Substitutions in a nanobody against a winged helix-turn-helix regulator

The target surface covered by this nanobody consists of helices, a short loop and an adjoining strand on a winged helix-turn-helix transcriptional regulator from Sphingomonadales. All structures and effects on binding described here are computed, not measured. Residues are numbered sequentially along each chain.

Target: MMNVAYKGLHFANCNDVAPILYRLAEKWPILVMMVLATGPRHFNQLRREAEGISQRMLTRTLRTLERDGLVSRTVQDTCPPRVDYALTSLGESFRDPIAALGTWALHHVHDIRRAQLRYDRLQAEA

Starting nanobody: QVQLVESGGGLVRPGGSLRLSCAASGSISSFDGVGWYRQAPGKQRELVARITNEGRTLYADSVKGRFTISRDNAKNAVYLQMNSLKPEDTAVYYCNALTLKGGLPDYWGQGTQVTVSS

Predicted starting complex, target first:
Amino acid sequence: MMNVAYKGLHFANCNDVAPILYRLAEKWPILVMMVLATGPRHFNQLRREAEGISQRMLTRTLRTLERDGLVSRTVQDTCPPRVDYALTSLGESFRDPIAALGTWALHHVHDIRRAQLRYDRLQAEA
Amino acid sequence: QVQLVESGGGLVRPGGSLRLSCAASGSISSFDGVGWYRQAPGKQRELVARITNEGRTLYADSVKGRFTISRDNAKNAVYLQMNSLKPEDTAVYYCNALTLKGGLPDYWGQGTQVTVSS
């Protein structure tokens, strides 16, 4: 039987996984999911709390997250109708992986920036 | 450092009720979201209910209509009223709090056991 060599990741399934990782490791999907981790929001609340996001980008981000099954969209029976966004149970399960990645990045950001500066300086001198 | 302490768990018969409480060492109003998770043996931890600072609630489908989350800022506490309890509600229940400020990590309580059995 196939055993994965790297924590369940086999080279044969990388093509299935990589597109998902690409979409979900972007700034706006991460920030929108972080806001929704605290609880449901309507669109204008999300826009205010994900500071700097445009209306167009928030719309695209929510559609992508909904299509991936990570966010649910519920229309409330009010006048005018109110739309609430919330994490699904699948979206909730993504919180720990993204927190682990973010924590690593936070602990190393200054070392990474120093390395970038060193690289850029050496390339300019060459 | 914020500490969360759960209370109110115990043994109850099917159809019974329990009220869980979560007390924080810091102000509950400083968190953007507070909620309850549960974990049964051999299963992944799942969200049961969450309430935002503005009072919006979210419930797992399995508990809608039976469980009610509420907050009392004067008592600095969050509650989970659990009615019509079923054996499948048996789990350790954890209080969880999080804030968007500064990217602070989640805060978790130690958990309280709820057992629904004849």

Each variant is made from, and compared with, the best design so far, called the template. Its substitutions are carried forward only if it becomes the new template.

The first variant, R50T, alters the binder's CDR2. Arg50 hydrogen-bonds to the backbone of target Ala37 and rests against Thr38 and Gly39, near the like-charged target Arg95. The substitution is predicted to impair binding severely. No reliable complex is modelled, plausibly because threonine is too short to reach the target backbone.

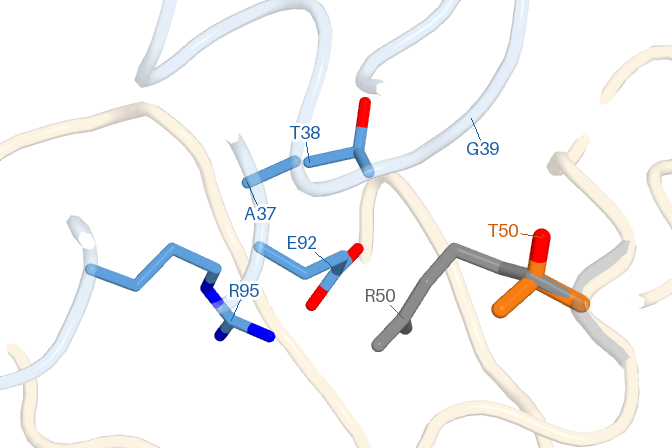
R50T laid onto the earlier pose beside target Ala37, Thr38 and Arg95, with the old side chain gray, the new one orange and target residues blue. Throughout, dashed lines are the polar contacts of just the one model drawn; the text goes by what most predictions agree on, which may be fewer bonds.

L104F changes CDR3 Leu104, which has no steady contact with the target. It is predicted to be tolerated, with no clear gain, and the template stays. Phe104 reaches target Met34, while binder Glu54 comes near the like-charged target Glu49, which may offset the added packing.

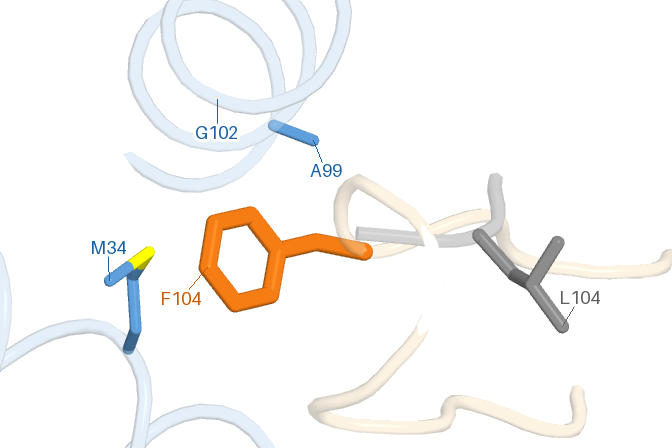
L104F near target Met34 and Ala99, with the old binder laid onto the new pose.

R50Y puts an aromatic ring in place of the arginine that bonds to target Ala37. The variant is far inferior by the score and has no dependable pose. Bulk alone apparently cannot replace arginine's flexible reach and hydrogen-bond donors.

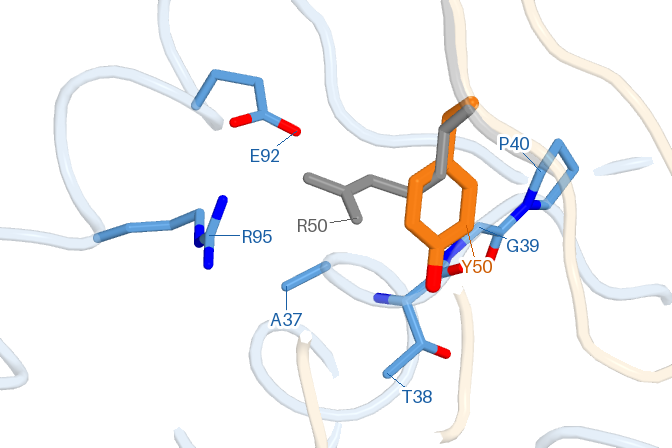
R50Y laid onto the earlier pose beside target Ala37, Thr38 and Gly39.

In CDR1, Asp32 lies against target Thr38, and D32N removes its charge while keeping its shape. This is predicted to weaken binding, and the nanobody's placement becomes uncertain. The Thr38 contact does not explain the loss.

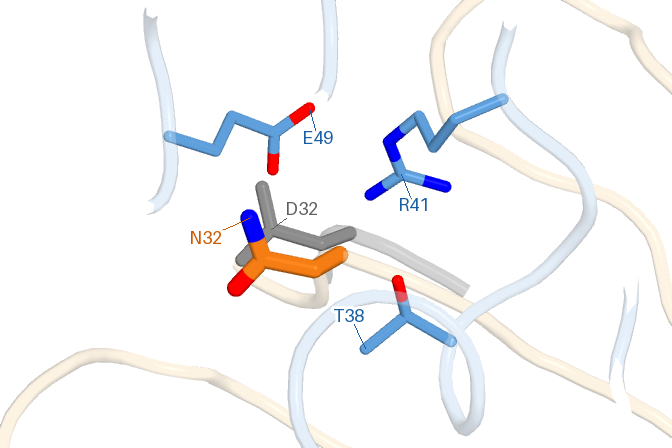
D32N beside target Thr38, Arg41 and Glu49.

D32I instead offers target Thr38 a branched hydrocarbon in place of the aspartate. The change is predicted to be highly damaging. No convincing pose emerges, and the larger loss suggests that a small polar group suits this site better.

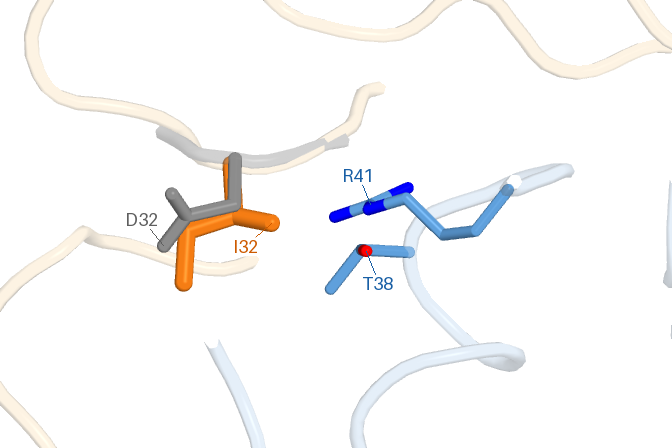
D32I laid onto the earlier pose beside target Thr38 and Arg41.

R56M replaces a CDR2 arginine that touches target Pro40, hydrogen-bonds to Gln45 and forms a salt bridge with Asp84, while lying near target Arg82. The substitution is predicted to improve binding, and the variant becomes the template. Met56 fits against target Pro40, Arg41, His42 and Asp84. Broader packing and relief from repulsion by Arg82 probably outweigh the lost polar bonds.

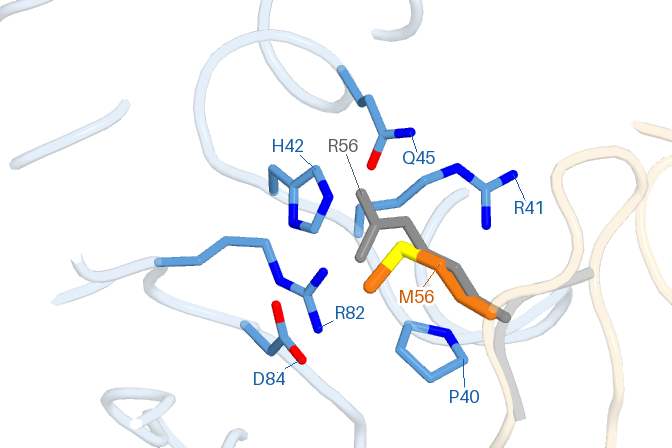
R56M among target Pro40, Arg41, His42, Gln45, Arg82 and Asp84.

L100P acts on CDR3 Leu100, which in this template contacts target Val35, Thr38 and Glu49. Binding is predicted to weaken sharply, with no trustworthy pose. Proline has less reach and restricts the backbone, so it may both remove packing and distort the loop.

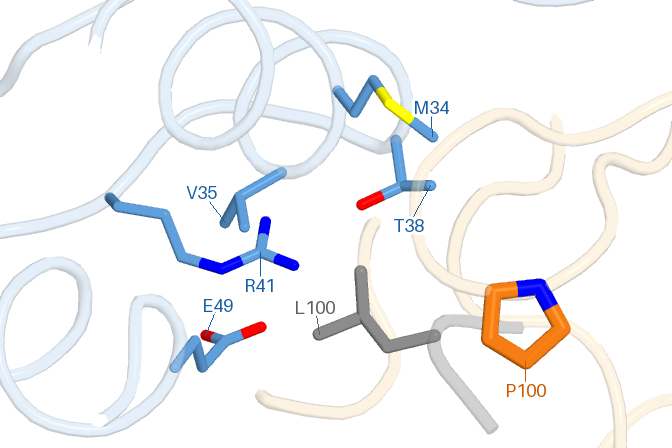
L100P beside target Val35, Thr38 and Glu49.

The next variant combines L98S and L104F in CDR3, where Leu98 rests on target Ala37 and Thr38 and Leu104 has no stable partner. It is superior by the score, and both substitutions enter the template. Ser98 only grazes the target, while Phe104 covers Met34, Ala37 and Thr38. Binder Arg50 gains a hydrogen bond to the Thr38 backbone, and binder Leu100 trades target Glu49 for Met34. Since L104F alone was neutral earlier, the smaller serine may make room for the ring.

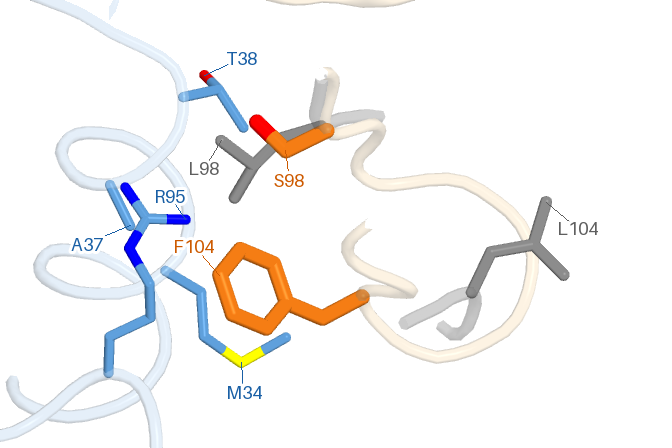
L98S and L104F near target Met34, Ala37 and Thr38, with the old binder laid onto the new pose.

R50Q and T52S together alter CDR2. Arg50 now bonds to the backbone of target Ala37 and Thr38, and Thr52 sits against target Gly39 and Pro40. The pair is predicted to impair binding greatly. Gln50 keeps only the Ala37 bond, Ser52 makes glancing contact, and CDR3 loses some packing. Both shorter side chains may loosen the hold on the target loop, but their effects cannot be separated.

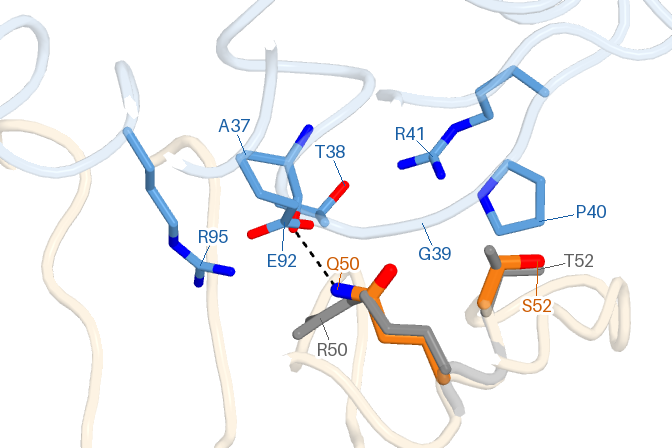
R50Q and T52S beside target Ala37, Thr38, Gly39 and Pro40.

S98D with F104L changes the serine that skims target Ala37, Thr38 and Arg95 and the ring that covers Met34, Ala37 and Thr38. By the score, the result is far inferior. Asp98 touches Thr38 and forms a salt bridge with Arg95, but Leu104 makes no lasting contact. Loss of the ring, the cost of partly burying a charge, or both could be responsible.

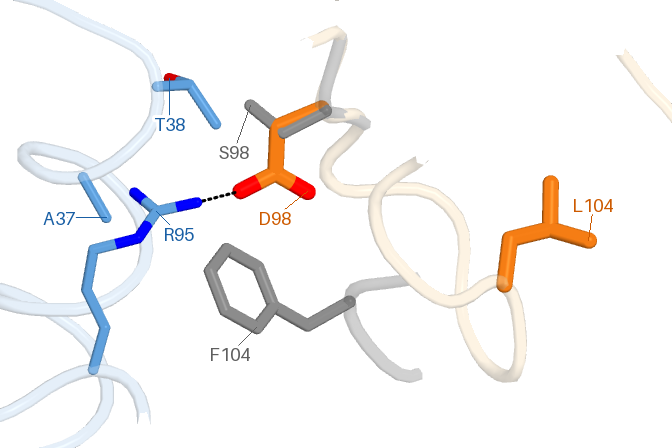
S98D and F104L near target Ala37, Thr38 and Arg95, with the old binder laid onto the new pose.

L58I and S98H replace CDR2 Leu58, which lies on target Pro40 and Ala86, and the lightly engaged Ser98. The combination is predicted to be very damaging. Ile58 loses Ala86, and His98 presses on target Thr38. Binder Arg50 loses its bond to Thr38 and Phe104 leaves target Ala37, suggesting crowding by histidine, although isoleucine may also contribute.

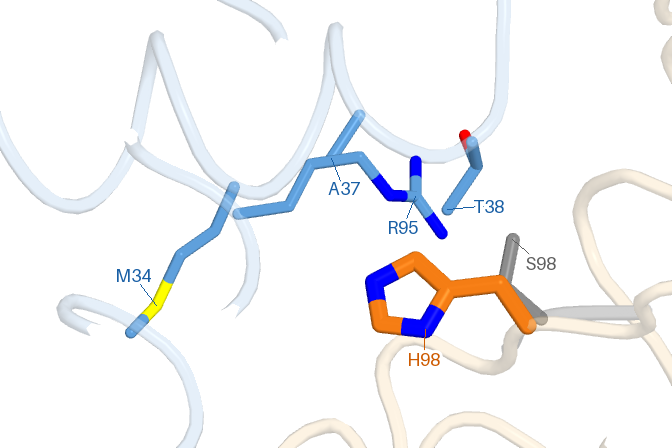
S98H beside target Met34, Ala37, Thr38 and Arg95.

P105T replaces a CDR3 proline that has no steady target contact. It is predicted to strengthen binding and joins the template. Thr105 has no consistent partner either, but binder Ser98 settles against target Thr38, and binder Asp32 approaches the like-charged target Glu49. The benefit is probably indirect, perhaps from a less constrained loop.

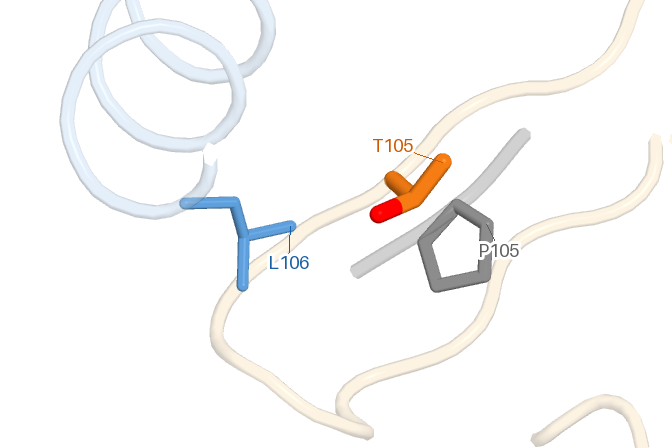
P105T with target Leu106.

L100V and F104W are then tested together. Leu100 contacts target Met34, Val35 and Thr38, and Phe104 in this template spans target Met34, Ala37, Thr38, Arg95, Ile98 and Ala99. The variant is inferior by the score. Val100 loses Thr38 and Trp104 loses Ile98, so either may fit this largely nonpolar patch less closely.

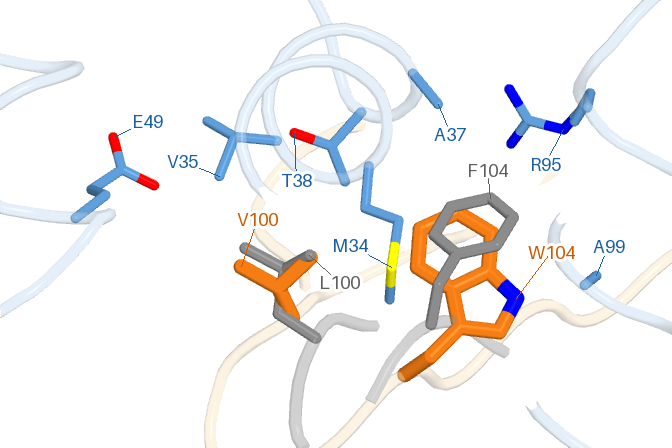
L100V and F104W among target Met34, Val35, Thr38 and Arg95.

D32N returns alongside T57V. Asp32 touches target Thr38 near Glu49, while CDR2 Thr57 just brushes target Pro40. The pair is predicted to be tolerated without benefit, leaving the template unchanged. Asn32 and Val57 keep the same packing, and the like-charge pairing disappears. The contrast with D32N alone could reflect either the newer template or T57V.

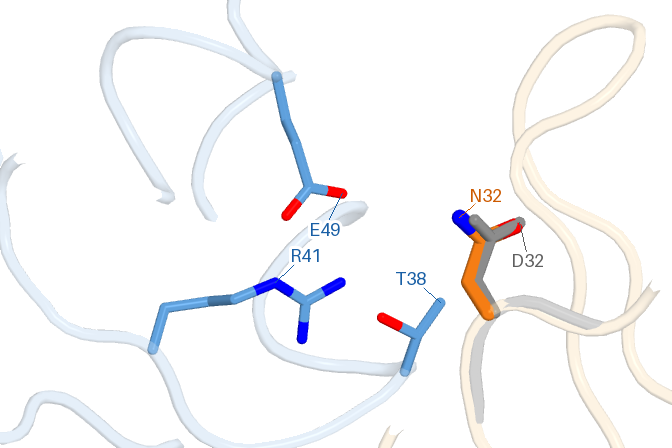
D32N with target Thr38, Arg41 and Glu49.

G33Y adds a large side chain at CDR1 Gly33, which makes only faint contact with target Thr38. It is predicted to weaken binding drastically. No reliable pose is found, probably because a ring has no room so close to the target.

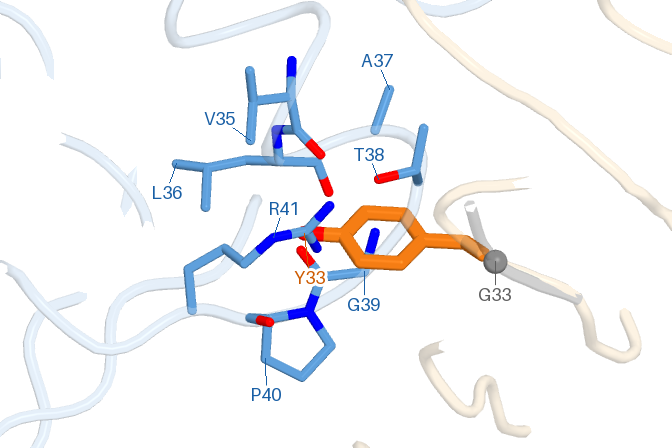
G33Y laid onto the earlier pose beside target Ala37, Thr38 and Gly39.

L58V with F104W shortens the leucine on target Pro40 and Ala86 and enlarges the ring lying between target Met34 and Ala99. These substitutions are predicted to impair binding. Val58 keeps both partners, whereas Trp104 loses target Thr38 and binder Leu100 loses Met34. Both tryptophan variants fall behind, which hints that the ring is too large, though neither isolates it.

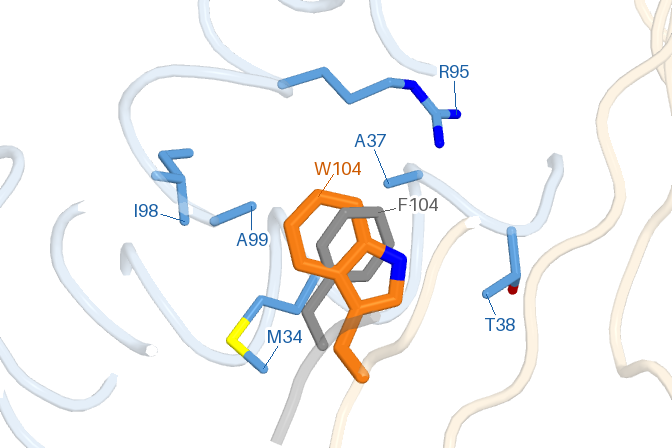
F104W among target Met34, Thr38, Arg95, Ile98 and Ala99.

F104V places a small branched residue at the same broad contact. Binding is predicted to weaken. Val104 reaches only target Met34 and Ala37, and binder Arg50 loses its bond to Ala37. Valine seems too short to bridge the two target helices.

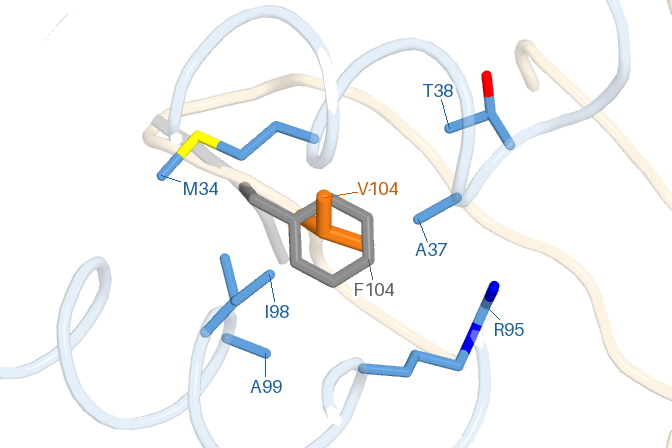
F104V among target Met34, Ala37, Arg95 and Ile98.

D106L replaces CDR3 Asp106, which forms a salt bridge with target Arg95 near the like-charged target Asp96. The substitution is predicted to be damaging. Leu106 lies against Arg95, Asp96 and Ala99, while binder Arg50 gains a salt bridge to target Glu92 and loses its bond to Thr38. The added packing apparently does not repay the lost charge pair and the shift in CDR2.

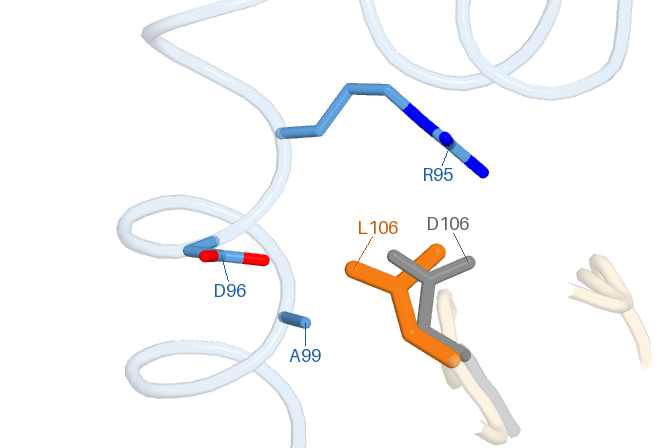
D106L beside target Arg95, Asp96 and Ala99.

The best design overall carries R56M, L98S, L104F and P105T. It is far superior to the start by the score, and its interface is predicted with confidence.

Final nanobody: QVQLVESGGGLVRPGGSLRLSCAASGSISSFDGVGWYRQAPGKQRELVARITNEGMTLYADSVKGRFTISRDNAKNAVYLQMNSLKPEDTAVYYCNASTLKGGFTDYWGQGTQVTVSS

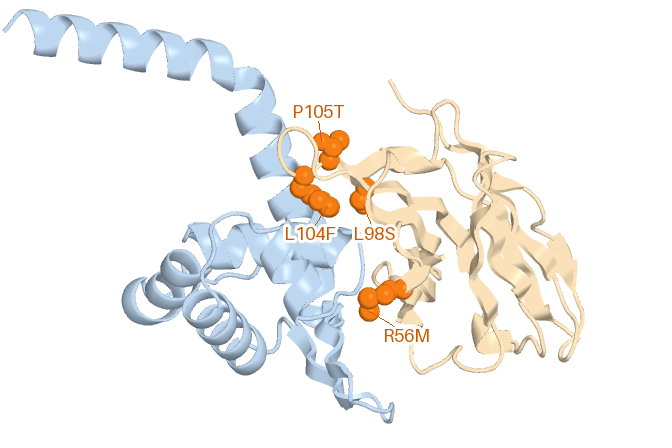
The whole final complex, with the target pale blue, the binder pale orange and the side chains that differ from the start as orange spheres.

The predictions favor a binder that surrounds target Ala37 to Pro40 and extends onto the helix bearing Arg95. In CDR2, they favor arginine at 50 for backbone hydrogen bonds and an uncharged, flexible methionine at 56, with Thr52 and Leu58 retained against target Pro40. In CDR3, they favor leucine at 100 and phenylalanine at 104 on the nonpolar patch around target Met34, accompanied by a small neutral residue at 98 and threonine rather than proline at 105. Binder Asp106 supplies a negative partner for target Arg95. Framework Tyr37 and Arg45 also engage that helix, although neither is varied.

On the binder, the predictions disfavor replacing Arg50, placing isoleucine at 32 or bulk at 33, introducing proline at 100, and exchanging the charge at 106 for leucine. A small aliphatic residue at 104 also falls short once the ring is seated. Tryptophan at 104 and aspartate or histidine at 98 look unfavorable too, though that evidence comes only from paired substitutions.